Designing a minibinder against a PfkB family carbohydrate kinase

A lysine sits at the start of a helix in this bacterial PfkB family carbohydrate kinase, placing a positive charge beside a largely hydrophobic surface and an available strand edge.

Target sequence: MKVLNVGSLNIDHTYQLERIVAPGETITSKQMSVYAGGKGLNQSIAIARAGIEVYHAGKIGIDGQFLIELCNDSGVNSTFIETGVIPTGNAIIQVTSQGQNSIILYPGANRSLDKAWMTKF

Starting binder, 69 residues: MSERRRELLRRLESATERIQEVRERFKAEPETTERSFEEFIEEIEEVFEEAGLDDDDDDFDFGLAVLED

Predicted structure:
């Protein structure tokens, strides 16, 4: 049995801060980390880790190659992940030691997922 | 690593364990039919909802299906 999951792929840039940046302010982060994200991709990874053959269908930019590598490393089949010229969906995430967070989300290549594209499957 | 990231990793681990349980129940059933595939997909989607992996943060998820050969 093979499963298809059609959904988002994101690059998450997480900044560790003392506080969320205010308008007009410049602050320095303690650390920045880059993670794979996207609700769709996370679901596919969970399915693959459970031992089910899963294909992820979605779209990334040239900057998203490490998401393909993560799919391969996690057992998610990436055959139906298309790479295009629109940047990979991405998030800028501010987090503080007090547990506050702020998220800026750019849908990027995920915006090209629509019903017309879906007819291929 | 941030608390937000640690929470995501916990949700992924929980979802994986729950999906393994669903997979074992599905394998133990005497037949595989179109109805049983629909039930399997519904149970997996319920796991995502219960584990918090179905958030609408990015609005670009079209769902899960069984692939035919």
């Amino acid at each position: 049995m093979k499963v298809l999951n059609v959904g988002s792929l994101n690059i998450d840039h997480t900044y560790q801060l003392e506080r969320i940046v205010a308008p007009g302010e410049t602050i320095t982060s303690k650390q920045m980390s880059v993670y794979a994200g996207g609700k769709g991709l996370n679901q596919s990874i969970a399915i693959a880790r459970a031992g089910i053959e899963v294909y992820h269908a979605g779209k990334i930019g040239i900057d998203g190659q490490f998401l393909i590598e993560l799919c391969n490393d996690s057992g998610v089949n990436s055959t139906f992940i298309e790479t295009g010229v629109i940047p990979t969906g991405n998030a800028i995430i501010q987090v503080t030691s007090q547990g506050q967070n702020s998220i800026i989300l750019y849908p990027g290549a995920n915006r090209s997922l629509d019903k017309a594209w879906m007819t291929k499957f | 690593m941030s608390e937000r990231r640690r929470e995501l990793l916990r949700r992924l681990e929980s979802a994986t364990e729950r999906i393994q349980e669903v997979r074992e129940r599905f394998k133990a059933e005497p037949e595989t039919t179109e109805r049983s595939f629909e039930e399997f997909i519904e149970e997996i989607e319920e796991v995502f909802e219960e584990a918090g992996l179905d958030d609408d943060d990015d609005d670009f998820d079209f769902g899960l299906a069984v692939l035919e050969d």

That lysine, target K39, meets an acidic binder loop. The binder's two helices lie against the target, and its single strand pairs with the target backbone from K2 to V6. All structures and binding outcomes here are computed by a model, not measured. Each round mutates the working design, meaning the best binder so far, and is compared with it.

Round 1. What happens with F to L at position 48, in the second helix, and L to I at position 64, in the strand?

Prediction: Predicted affinity falls sharply, and the pair is dropped. Binder F48 rests on target Q43 and I47, and binder L64 on target V3, N5 and I47. The variant cannot be placed reliably. Shape may matter around target I47, though neither mutation can be blamed alone.

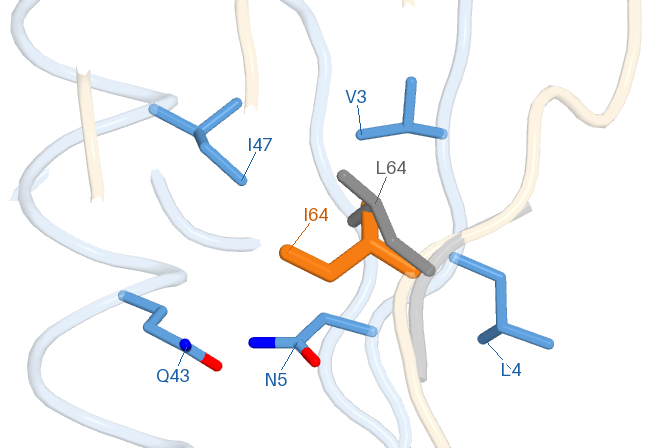
L to I at position 64 near target V3, N5 and I47, with the old side chain gray, the new one orange and target residues blue. In every panel, a dashed line is a polar contact in that particular model; the description keeps to bonds found in a majority of the models.

Round 2. How does L to W at position 53, in the loop after the second helix, fare?

Prediction: It is computed to be strongly unfavorable, so leucine stays. Tryptophan lies against target N42 and Q43 but gives up a backbone hydrogen bond to the latter. Binder L12 shifts, and salt bridges to target K39 and K2 disappear, suggesting that the bulky ring displaces its surroundings.

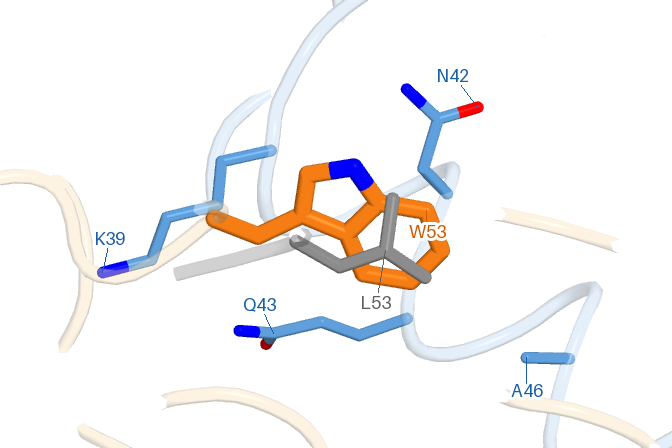
L to W at position 53, beside target N42 and Q43.

Round 3. What about E to R at position 39, in the binder's second helix?

Prediction: Predicted affinity rises, and R39 joins the working design. Neither side chain keeps a steady hold on the target, so contacts do not explain the gain from this charge reversal.

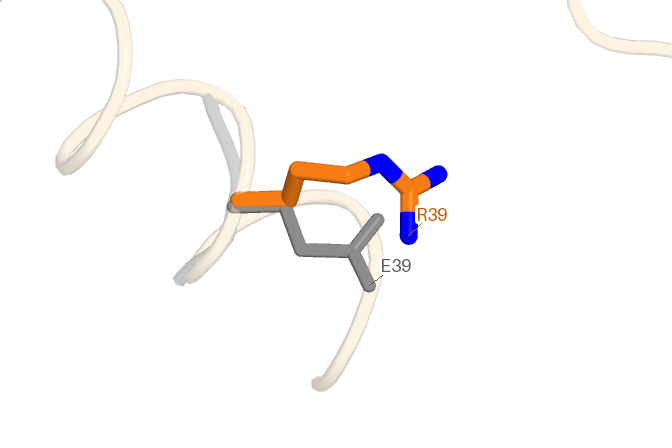
E to R at position 39, with no target residue near enough to draw.

Round 4. What follows from I to Y at position 44 and F to I at position 48, both in the second helix?

Prediction: A much weaker binder is expected, and both are discarded. Binder I44 grazes target I47 and I52, while binder F48 covers target Q43 and I47. No dependable pose emerges for the variant. Crowding at one position or a gap at the other could be responsible.

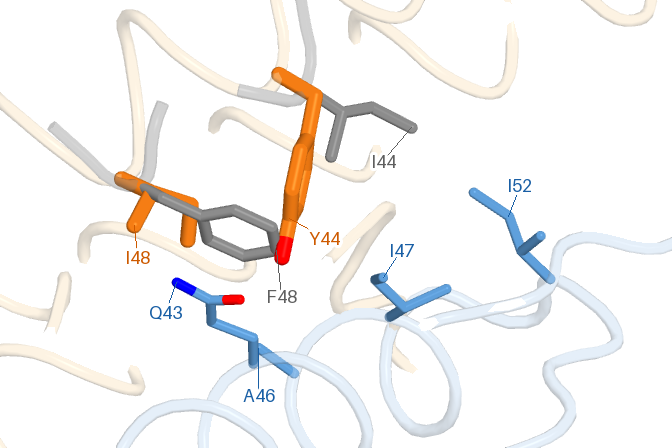
I to Y at position 44 and F to I at position 48, overlaid on the earlier pose near target Q43, I47 and I52.

Round 5. What does F to E at position 60, in the loop before the strand, do?

Prediction: It is predicted to be neutral and is not kept. Phenylalanine sits against target P107, N110 and R111, whereas glutamate only brushes target N110 and L113. The ring seems dispensable despite its contacts.

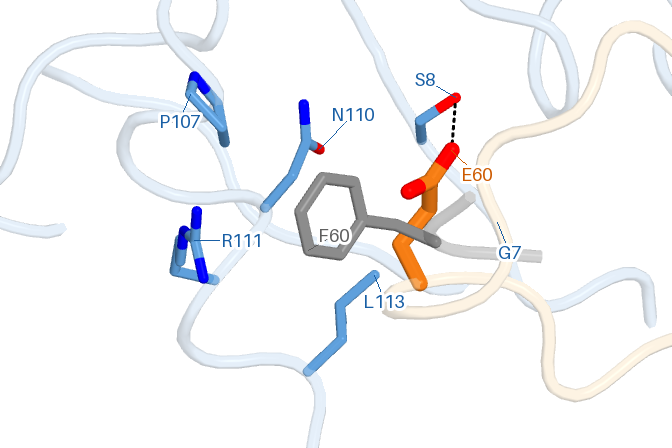
F to E at position 60, among target P107, N110, R111 and L113.

Round 6. How do G to F at position 63, in the strand, and D to P at position 69, the chain's end, compare?

Prediction: The pair scores far below the working design and is rejected. Binder F63 retains the backbone hydrogen bonding with target V6 and adds packing against target V6 and M118. Proline forfeits the salt bridge to target K2, and contacts shift at binder F60. Either mutation could carry the cost.

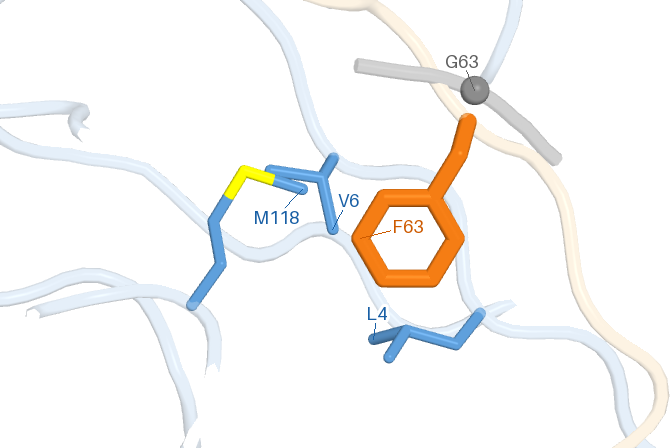
G to F at position 63, near target L4, V6 and M118.

Round 7. What comes of L to S at position 67, just past the strand?

Prediction: The mutation is predicted to be highly deleterious, so leucine remains. Besides its backbone pairing with target K2, binder L67 nestles against target K2, V3, L4 and Y55. With serine, the binder's placement becomes uncertain, probably because a small polar group cannot fill this hydrophobic patch.

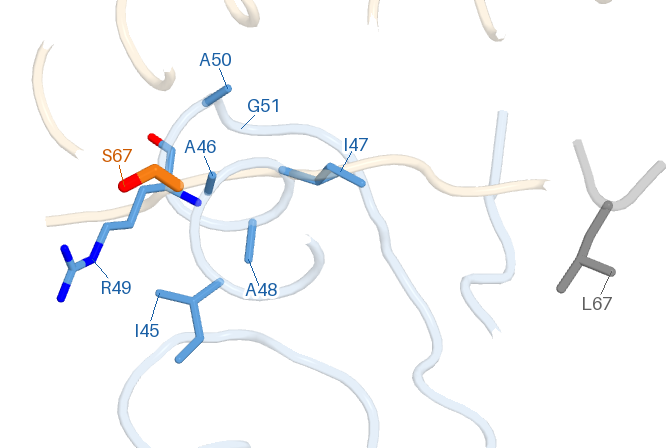
L to S at position 67, overlaid on the earlier pose, with target I45 through G51 drawn.

Round 8. And L to F at position 8, in the first helix?

Prediction: Predicted affinity falls steeply, and the working design stands. Leucine touches target N42, but phenylalanine meets target I47 and A50, farther along that helix. Binder T16 also loses a hydrogen bond to the backbone of target A46. The larger ring appears to reposition the binder's helix.

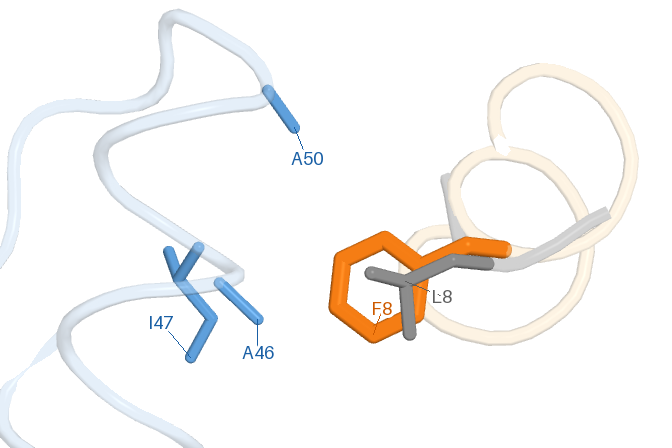
L to F at position 8, with the old binder laid onto the new pose near target A46, I47 and A50.

Round 9. What results from A to T at position 51, in the second helix, and A to R at position 65, in the strand?

Prediction: Together they are computed to be favorable, and both carry forward. Binder position 51 has no lasting target contact either way. Binder R65 preserves backbone pairing with target L4 and now leans on that residue too. Arginine's long hydrocarbon stem may help, but the gain belongs to the pair.

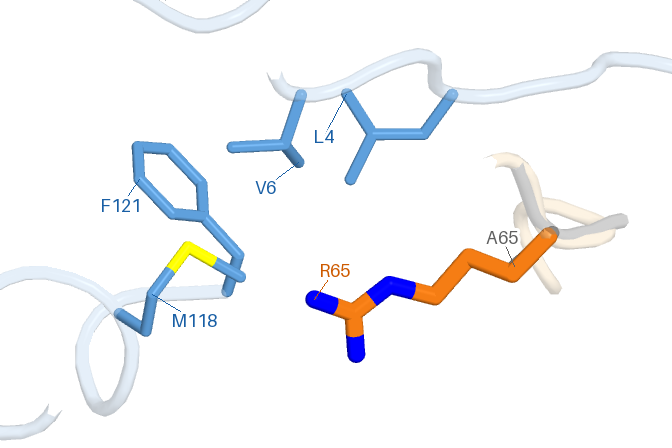
A to R at position 65, near target L4, V6, M118 and F121.

Round 10. What is the effect of E to D at position 13 and T to A at position 16, both in the first helix?

Prediction: Predicted affinity holds level, and neither is adopted. Binder D13 forms a salt bridge to target R49 that glutamate lacks. Binder position 16 keeps its contact with target R49 but loses target A50.

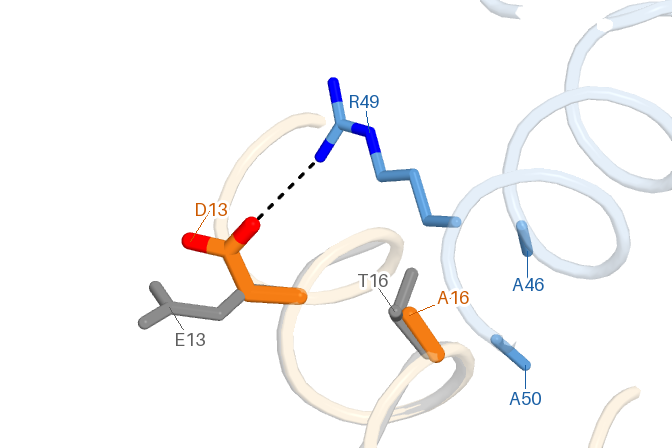
E to D at position 13 and T to A at position 16, facing target A46, R49 and A50.

Round 11. What does T to A at position 16 do alone?

Prediction: It scores about even with the working design, which keeps threonine. Packing moves from target R49 and A50 to target A46 and R49. Since alanine alone is neutral, the previous round's salt bridge probably adds little.

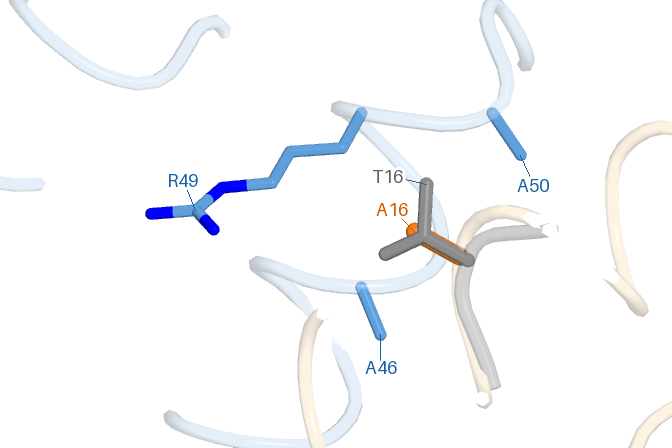
T to A at position 16, beside target A46, R49 and A50.

Round 12. How about S to T at position 2, ahead of the first helix?

Prediction: The computed effect is neutral, so serine stays. Threonine, larger by a methyl group, keeps the contact with target V95 and adds target Q16, while binder R4 leaves target I93.

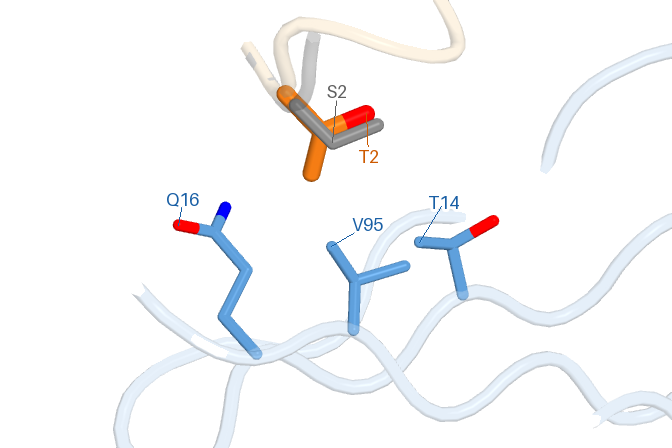
S to T at position 2, near target T14, Q16 and V95.

Round 13. Where does F to W at position 48 lead?

Prediction: This variant is expected to be a far weaker binder and is set aside. Phenylalanine's seat on target Q43 and I47 gives way to an unresolved pose. Smaller residues here also fare badly, albeit alongside other mutations, which suggests a close fit to phenylalanine.

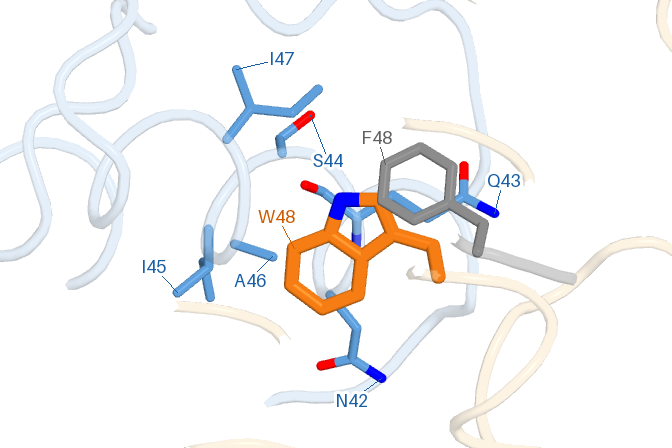
F to W at position 48, overlaid on the earlier pose along target N42 through I47.

Round 14. What happens with L to I at position 67?

Prediction: Similar binding is expected, and leucine is retained. Isoleucine preserves the backbone pairing and the packing against target K2, V3, L4 and Y55. Set beside serine's result, this suggests that hydrophobic bulk matters here more than branching.

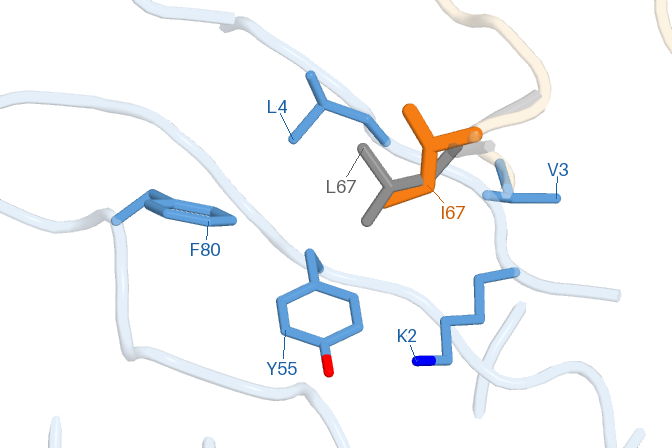
L to I at position 67, among target K2, V3, L4, Y55 and F80.

Round 15. How does D to N at position 54, in the acidic loop, turn out?

Prediction: Predicted affinity is essentially unchanged, and aspartate stays. Both residues only skim target K39 and Q43, so this charge seems to contribute little.

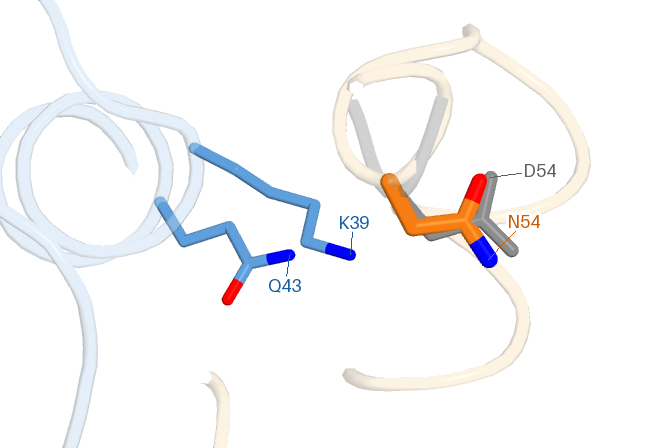
D to N at position 54, beside target K39 and Q43.

Round 16. What about L to E at position 9 and L to M at position 12, in the first helix?

Prediction: The pair is predicted to be neutral and is left behind. Binder E9 just reaches target R49, where leucine has no steady contact. Binder M12 stays on target N42 and trades target A46 for I45, plausibly an even hydrophobic exchange.

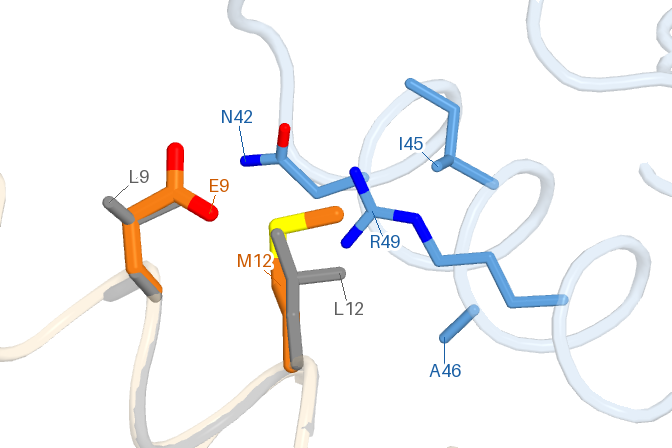
L to E at position 9 and L to M at position 12, near target N42, I45, A46 and R49.

Round 17. What follows from M to Q at position 1, the binder's start, and F to L at position 40, in its second helix?

Prediction: The variant scores on a par with the working design and does not replace it. Binder position 1 lightly touches target Q16 and Y35 either way. Binder L40 keeps target M1 but loses target I52, and binder F26 leaves target M1. New contacts elsewhere may compensate.

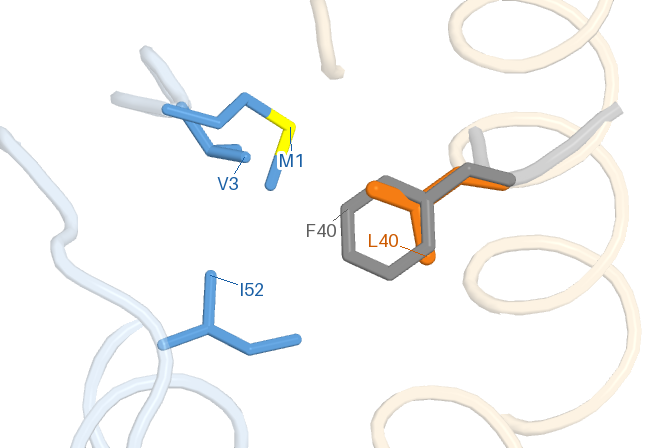
F to L at position 40, near target M1, V3 and I52.

Round 18. What does D to N at position 58, in the acidic loop, do?

Prediction: Predicted affinity hardly moves, so aspartate remains. It grazes target S8, N10 and L105, whereas uncharged asparagine settles against target L105 to no evident advantage.

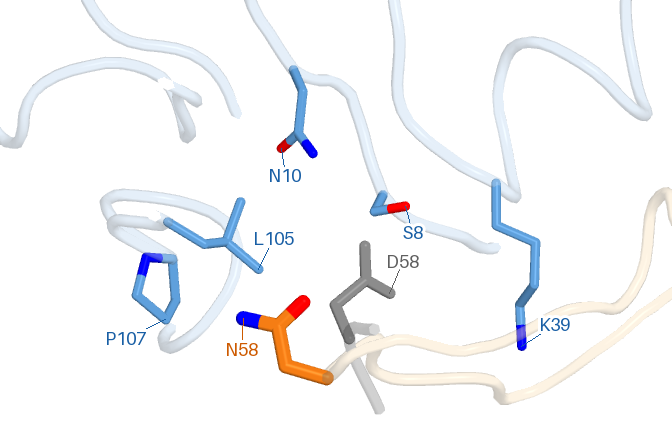
D to N at position 58, near target S8, N10 and L105.

The best design overall comes from round 9 and is expected to be a stronger binder than the start. It carries E to R at position 39, A to T at position 51 and A to R at position 65, and its interface is modelled with confidence.

Final sequence: MSERRRELLRRLESATERIQEVRERFKAEPETTERSFERFIEEIEEVFEETGLDDDDDDFDFGLRVLED

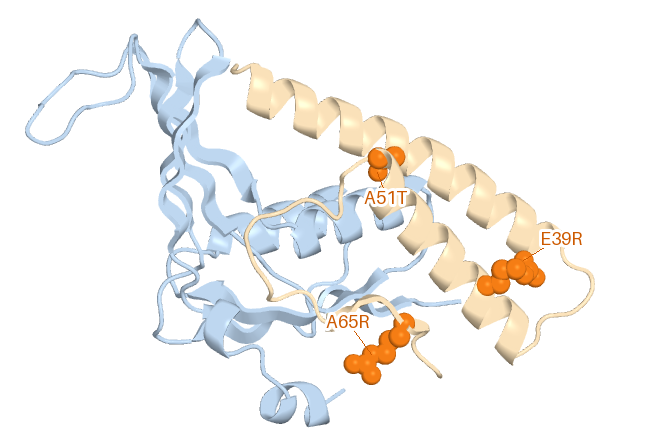
The whole final complex, with the target pale blue, the binder pale orange and side chains that differ from the start as orange spheres.

The predictions favor a binder whose residues 62 to 67 pair with the backbone of target V6, L4 and K2, ending in leucine or isoleucine at position 67. Around target I47 they favor the hydrophobic set of binder I19, I44, F48 and L64, with leucine retained at binder positions 8 and 53. Binder D61 supplies the salt bridge to target K39, although no round tests it. Arginine at binder position 39, and T51 together with R65, are predicted to be beneficial.

Binder positions 2, 16, 54, 58 and 60 tolerate the single mutations tried, and extra contacts alone do not assure a predicted gain. The computed outcomes argue against larger aromatic residues at positions 8, 48 and 53, serine at position 67, the paired mutations that replace F48, and F63 combined with P69.